A binder for this site faces a mixed chemical problem: exposed leucine, valine and phenylalanine side chains lie on helices beside polar and charged ones. Covering the greasy groups releases water, but any polar group buried along the way needs a new partner. The target is the CRISPR type III-B/RAMP module-associated protein Cmr5 from Paenibacillus, and the binder is a helical miniprotein of 86 residues.

Target sequence: MKSVAHTYAEKALHSIRQIESSSNDKEYGRLCQLFPSMLLVNGLRLTVAFFRSKAGSDPSSNHGRYLSDMEAALGISSWEKELSSPHMTEYRDLSQRTLKAAVWFKRYAEAILRVEASDSMDA

Starting binder: MLKFTKEEIKASEELLEEVKEALKKKYGDDFEEVLENLIDMSVKELKKFLKENQKEFAEVVKKMRKKYPNLDRIDDLREKILFGLL

Folding the sequences together gives this model.
Amino acid sequence: MKSVAHTYAEKALHSIRQIESSSNDKEYGRLCQLFPSMLLVNGLRLTVAFFRSKAGSDPSSNHGRYLSDMEAALGISSWEKELSSPHMTEYRDLSQRTLKAAVWFKRYAEAILRVEASDSMDA
Amino acid sequence: MLKFTKEEIKASEELLEEVKEALKKKYGDDFEEVLENLIDMSVKELKKFLKENQKEFAEVVKKMRKKYPNLDRIDDLREKILFGLL
Repeated sequence: MKSVAHTYAEKALHSIRQIESSSNDKEYGRLCQLFPSMLLVNGLRLTVAFFRSKAGSDPSSNHGRYLSDMEAALGISSWEKELSSPHMTEYRDLSQRTLKAAVWFKRYAEAILRVEASDSMDA
Repeated sequence: MLKFTKEEIKASEELLEEVKEALKKKYGDDFEEVLENLIDMSVKELKKFLKENQKEFAEVVKKMRKKYPNLDRIDDLREKILFGLL
């Protein structure tokens, strides 16, 4: 039986491999760094809304693509459906799972897309 | 459910930067490690972290309310720890 962390790592790697070497791969990588930080500070609903707002009407933008890639990693059909639930326990669980998955995206973006770790690269 | 104004969206980005700065002031060069450690914290540990940083986060909240006086995101109780995890 695969662990949840193993599944998130596999899905994140797949998504990173798909964006690798595209003209926009650095922007996608910076979004991988932004999302977990914004999630910690602003909460899941506002973070998803932020990314939707930046995507505008273009779901193929890097913001839209990131949200879609996270849906795949978490095994959810849509953010709007999952975030409409009134149950706080389910919302907190989804938020924690989302954070764990997003960290794998960040780690692979730093390793594979060669984006600088935020504020941690002082030598 | 995902109904946030453009002002709230803009303020969310600024809030993140203010929280990062507050943590950097308190924890110095270790603040990125602090952020990464939050990922593995239990709910109980997150509540303790928020309590230990309550003064610093209150200053951030005060600053943000001054800049965005019509913004009442702070009263949104759906995520009680670090504004987003609980």

Every structure and every shift in binding here comes from computation, not measurement. Each candidate is compared with the reference, the best design so far, which is initially the starting binder. Swaps are always in the binder, and target residues are marked as such.

We begin with R78M and L86I. Arg78, in helix 4, has no lasting target contact, and terminal Leu86 grazes target Arg92 and Gln96. The pair is modeled as greatly impairing binding. No reliable pose emerges, and such sparse contacts do not explain why.

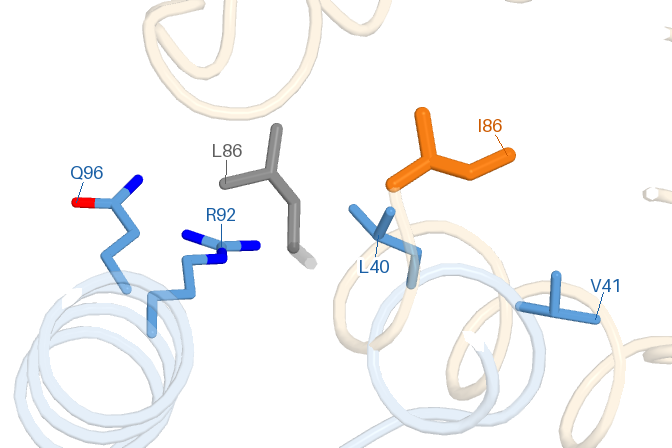
L86I overlaid on the reference pose near target Arg92 and Gln96, with the old side chain gray, the new one orange and target residues blue. Here and below, any dashes link polar atoms that lie close in one sampled model; the discussion ignores those that don't recur across predictions.

Next come L16R, E32Y and R78I. Leu16, in helix 1, rests on target Ser37, Met38 and Val41; Glu32, in helix 2, hydrogen-bonds to target Ser118; Arg78 has no steady partner. Put simply, this binder is predicted to stick far less tightly. Its placement is uncertain, perhaps because a charge enters a largely greasy contact.

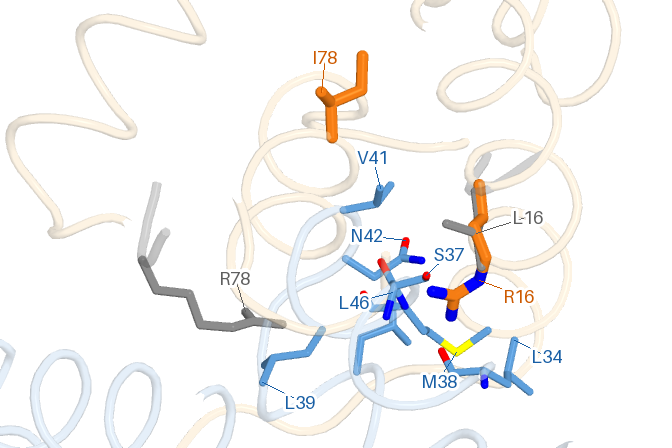
L16R and R78I overlaid on the reference pose near target Ser37, Met38 and Val41.

L2Q and E13F alter Leu2, whose loop lies against target Arg45, Val48, Glu80 and Leu83, and Glu13, which meets target Phe50 from helix 1. These swaps severely compromise predicted affinity. No convincing complex forms; glutamine may be too polar to replace the leucine, or phenylalanine too bulky.

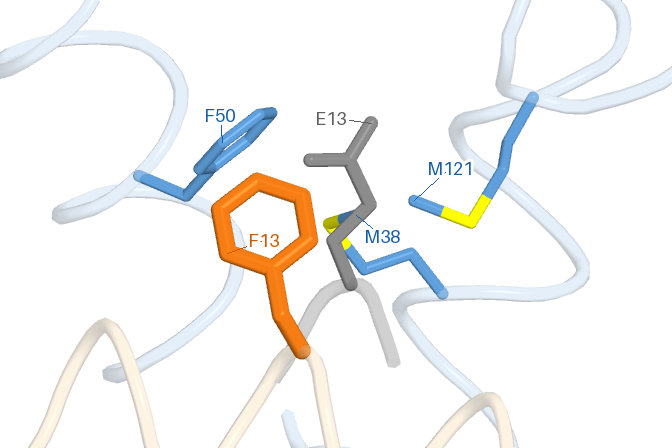
E13F with target Met38, Phe50 and Met121.

E13L again changes the neighbor of target Phe50, while R73A shortens a helix 4 residue lying on target Leu46. Here is the computed call: binding is sharply down. The pose is unresolved. Alanine probably cannot cover that leucine, though either swap could be responsible.

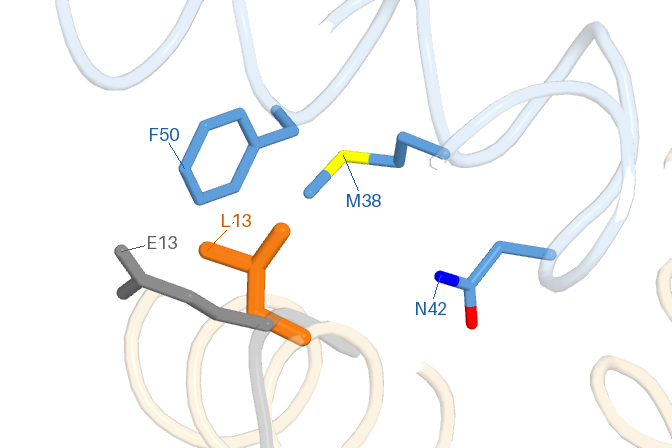
E13L overlaid on the reference pose near target Met38, Asn42 and Phe50.

R73L, K80M and L85F all fall in helix 4. Arg73 covers target Leu46, Lys80 has no steady partner, and Leu85 meets target Leu40 and Leu99. What is modeled is a large loss of binding. With no dependable pose the cause is unclear, but added hydrophobicity evidently need not help.

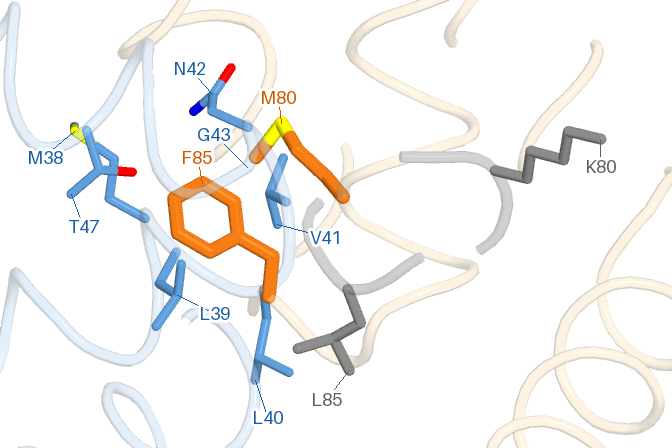
L85F and K80M overlaid on the reference pose near target Leu40, Val41 and Asn42.

Consider S12E, I39S and R78K. Ser12, in helix 1, touches target Leu46 and makes a backbone hydrogen bond with target Asn42; Ile39, in helix 2, covers target Leu99 and Val103; Arg78 is unengaged. The binder is expected to stick much less tightly. It finds no trustworthy pose, plausibly because glutamate crowds one contact while serine uncovers another.

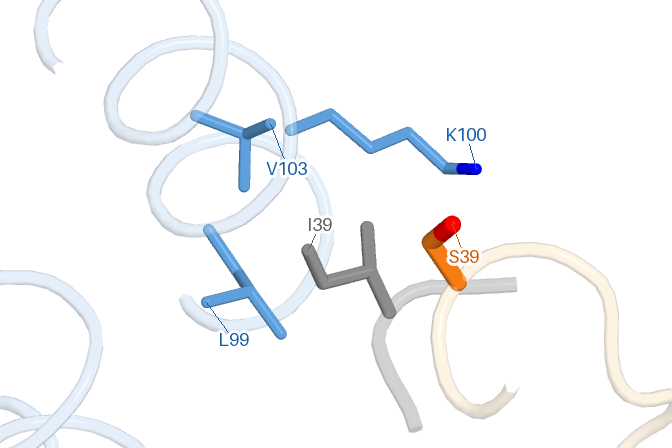
I39S overlaid on the reference pose near target Leu99, Lys100 and Val103.

I9P accompanies the same R78K away from the contacts. Ile9 nestles from helix 1 against target Ala49, Phe50 and Ser53. The swaps heavily compromise computed affinity. No pose is convincing, and proline is the natural suspect, since it lacks the amide hydrogen that a helix uses.

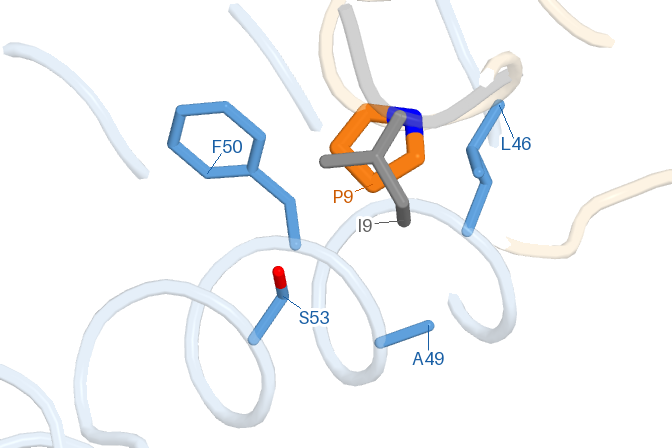
I9P overlaid on the reference pose near target Ala49, Phe50 and Ser53.

Now take F31Y, L46R and R73Y. Phe31, in helix 2, touches target Asp119; the binder's Leu46, in helix 3, has no steady partner; Arg73 covers target Leu46. The computed call: binding is up. Tyr31 loses its contact, Arg46 brushes target Leu40, and Tyr73 keeps target Leu46 covered. Leu77 now meets target Val41, and Lys80 hydrogen-bonds to the backbone of target Asn42. A ring may seat helix 4 better, although no swap is isolated. This becomes the reference.

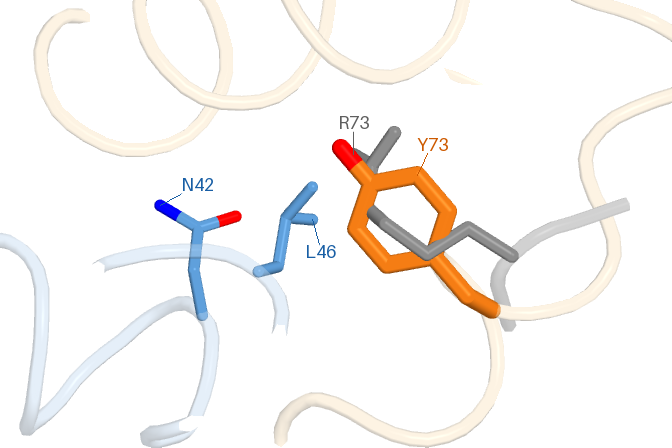
R73Y with target Asn42 and Leu46.

M1L, K20S and K80N change Met1, which grazes target Ser84, Lys20, which leans on target Met121, and Lys80, with its bond to target Asn42. As modeled, they appear to leave binding about unaffected. Leu1 meets target Glu80, Ser20 only skims target Met121, and Asn80 bonds to the backbone of target Val41. Gains and losses may cancel, and the reference stands.

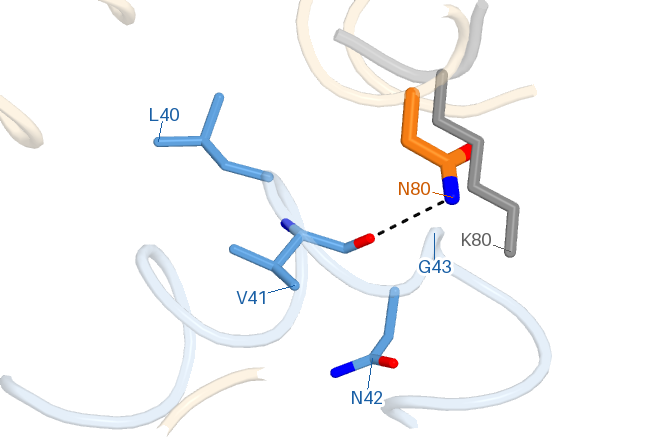
K80N with target Leu40, Val41, Asn42 and Gly43.

E8D, E36D and D40E vary only the length of acids. Glu8 grazes target Leu46. In helix 2, Glu36 pairs with target Lys106 but sits near target Glu110, and Asp40 brushes target Lys100. Put simply, the binder is predicted to stick more tightly. Asp8 still grazes, Asp36 keeps the salt bridge without that repulsive neighbor, and Glu40 reaches target Val103 and pairs with target Arg107. Ile39 also gains target Ser37. Better charge placement seems to outweigh loosened contacts with target Asn42, and all three swaps enter the reference.

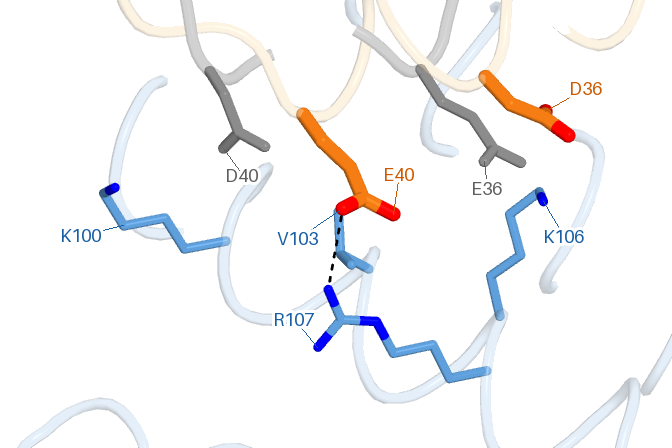
E36D and D40E with target Val103, Lys106 and Arg107.

I74M and I81M replace helix 4 isoleucines, the first without a steady partner and the second on target Leu40. The swaps roughly spare predicted affinity. Met74 stays unengaged and Met81 shifts to target Gly43, apparently an even trade. Neither is kept.

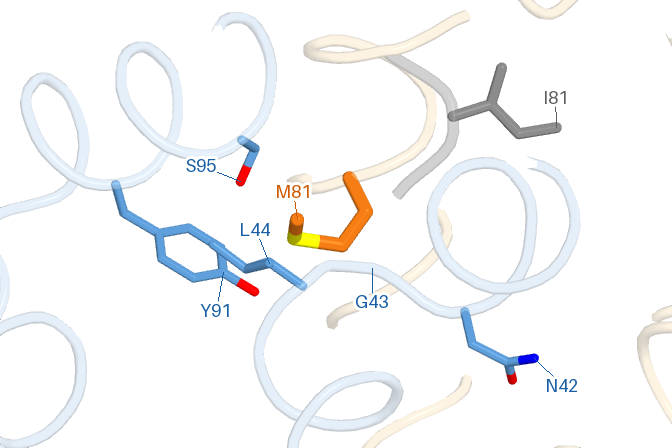
I81M near target Asn42, Gly43 and Leu44, with the old binder overlaid on the new pose.

E13P, L15N and E40D alter Glu13 on target Phe50, Leu15 on target Val41, and Glu40 on target Val103 and Arg107. The computed call: binding is far down. No credible pose remains. A helix-breaking proline, a polar group against valine and a shortened acid could each contribute.

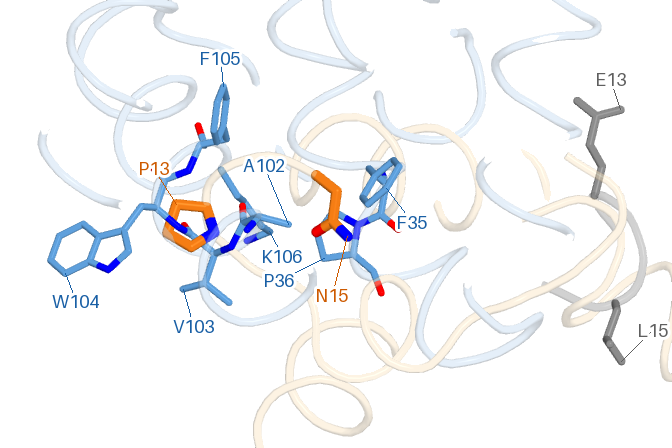
E13P and L15N overlaid on the reference pose, with target Pro36, Val103 and Lys106 among the residues drawn.

With M1L, E40F and F83Y, we change Met1, now against target Glu80, the salt-bridging Glu40, and Phe83, which skims target Arg92 and Ser95. The modeled combination appears to impair binding. Leu1 makes only glancing contact and Tyr83 none that lasts, though Lys80 gains target Gly43. Phe40 still covers target Val103 and Arg107 but cannot form a salt bridge, suggesting that the charge matters.

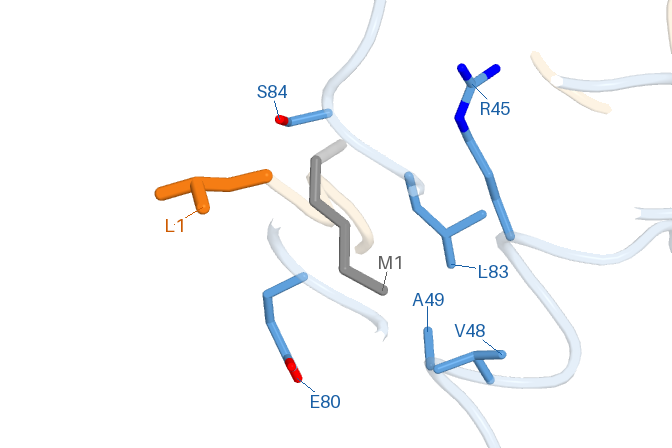
M1L with target Glu80, Leu83 and Ser84.

K80V and L86S replace Lys80, now lying on target Val41 and Asn42, and Leu86, which grazes target Gln96. The binder is expected to stick more tightly. Val80 keeps both neighbors, Ser86 has no steady contact, and Ile39 gains target Leu40. Compact valine may fit better, or serine may suit an exposed terminus. Both pass into the reference.

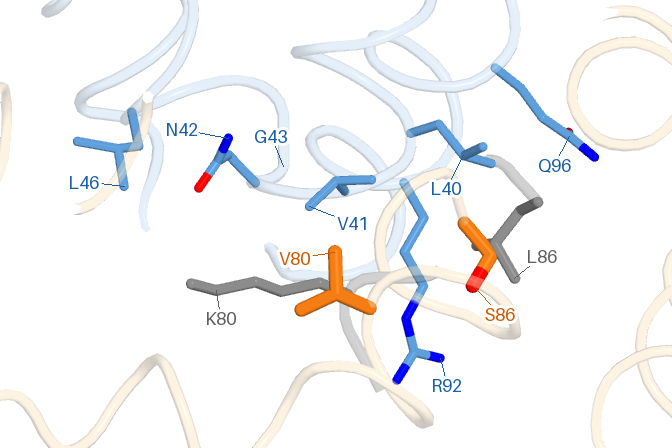
K80V and L86S with target Val41, Asn42, Arg92 and Gln96.

E40D, V80I and L85M revisit Glu40 at target Val103 and Arg107, Val80 at target Val41 and Asn42, and Leu85, now just brushing target Arg92. They compromise computed affinity. Ile80 keeps the same partners and Met85 reaches target Tyr91, but Asp40 loses its contacts and Ile39 leaves target Leu40. Aspartate is probably too short for the salt bridge.

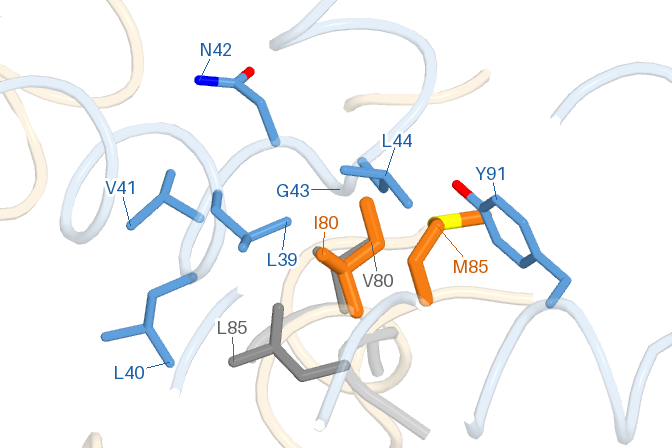
V80I and L85M with target Val41, Asn42 and Tyr91.

In L35K and I81V, Leu35 of helix 2 starts out grazing target Ser37 and Leu40, while Ile81 rests on target Leu40. The computed call: binding is steeply down. Lys35 hydrogen-bonds to target Ser120 and Val81 moves to target Val41 and Asn42. Ile39 trades target Leu99 for target Lys106, and Leu77 leaves target Val41. A new hydrogen bond seemingly cannot repay disrupted hydrophobic packing.

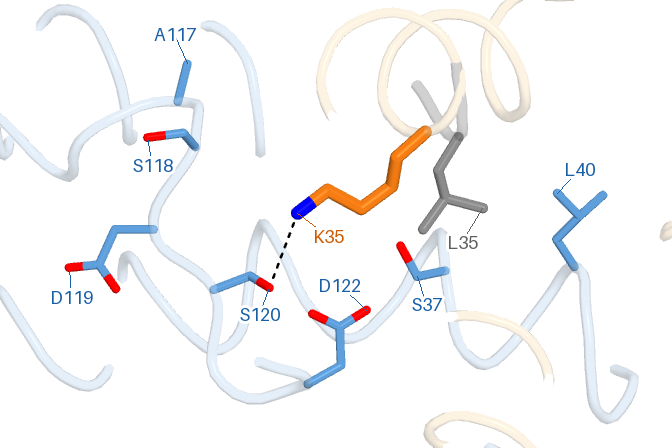
L35K with target Ser37, Leu40 and Ser120.

S12A, R46K and S86L change Ser12 beside target Asn42 and Leu46, Arg46 at the fringe of target Leu40 and Leu99, and the unengaged Ser86. What is modeled is greatly impaired binding, with no reliable pose. Ser12's hydrogen bond involves backbone, so losing the hydroxyl is not a clear explanation.

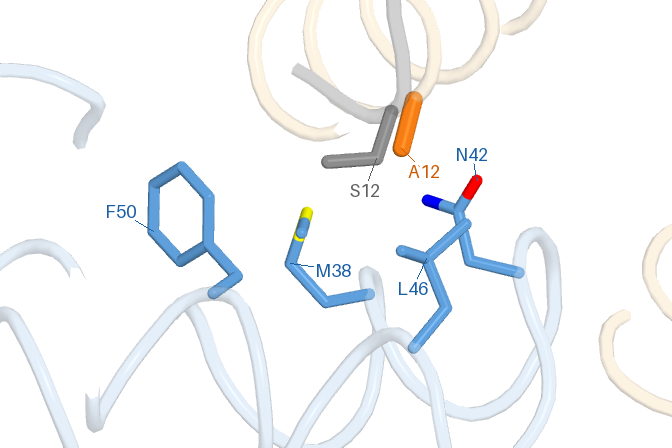
S12A overlaid on the reference pose near target Asn42 and Leu46.

F4D and V80P replace Phe4, a loop residue spread over target Arg45, Leu46 and Ala49, and Val80 on target Val41 and Asn42. The binder is predicted to stick far less tightly. Asp4 retains only target Ala49 and Pro80 disengages; Leu2, Ile39 and Leu77 each lose a hydrophobic partner. Removing the ring and straining helix 4 probably both cost packing.

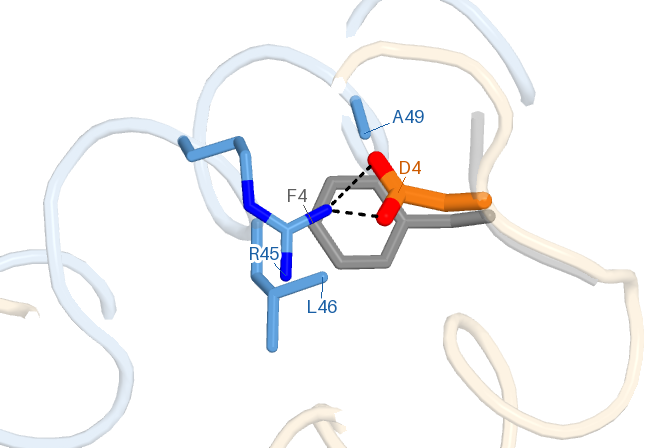
F4D with target Arg45, Leu46 and Ala49.

D8E, Y73R and S86L restore starting residues. Asp8 grazes target Leu46, Tyr73 covers it, and Ser86 has no steady partner. The swaps badly compromise predicted affinity. Glu8 and Leu86 make only light contacts, while Arg73 leaves target Leu46 to bond with the backbone of target Asn42. Glu13 gains a salt bridge to target Lys54, but Ile9 loses target Ser53 and Ile39 loses target Leu99. Again, polar gains seem not to replace packing.

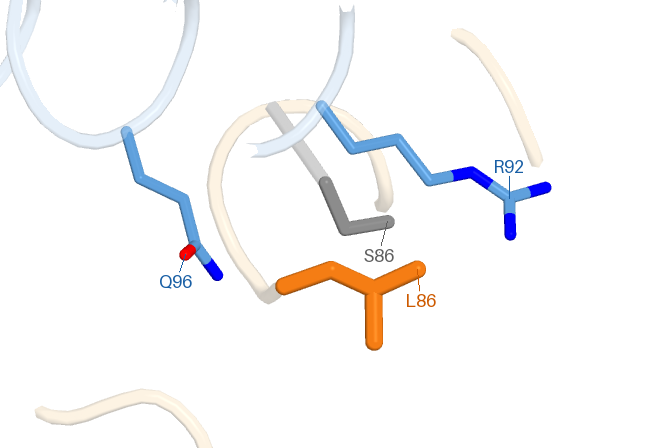
S86L with target Arg92 and Gln96.

The best design carries E8D, F31Y, E36D, D40E, L46R, R73Y, K80V and L86S. It is predicted to bind far better than the start, with a confidently modeled interface.

Final binder: MLKFTKEDIKASEELLEEVKEALKKKYGDDYEEVLDNLIEMSVKERKKFLKENQKEFAEVVKKMRKKYPNLDYIDDLREVILFGLS

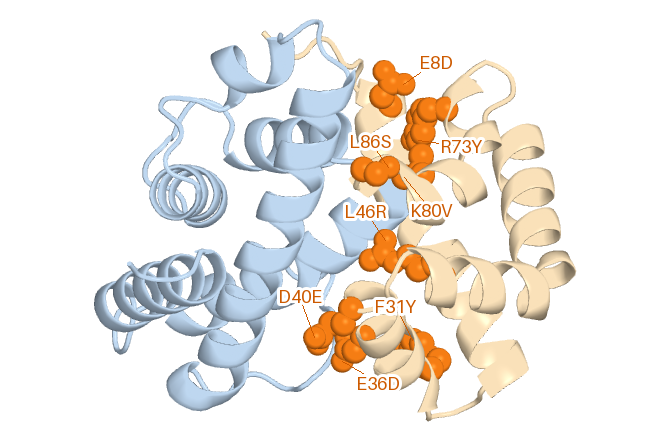
The whole final complex, with the target pale blue, the binder pale orange and side chains that differ from the start as orange spheres.

What does this target want? Since the swaps come in groups, each preference is an inference, but the predictions favor broad hydrophobic coverage. Binder Leu2, Phe4 and Ile9 cover target Leu46, Val48, Ala49 and Phe50. Binder Leu15, Leu16 and Val19 lie along target Met38 and Val41, while Leu38, Ile39 and Ile81 surround target Leu40. Helix 4 fares best with aromatic Tyr73 on target Leu46, and Leu77 and compact Val80 on target Val41.

At the polar contacts, the predictions favor small Ser12 beside target Asn42, Glu13 against target Phe50, Glu32 at target Ser118, and acids of suitable reach: Asp36 for target Lys106 and the longer Glu40 for target Arg107. They disfavor proline in the contacting helices, polar or charged replacements for packed hydrophobic residues, shortening or neutralizing Glu40, and new polar bonds bought at the expense of packing.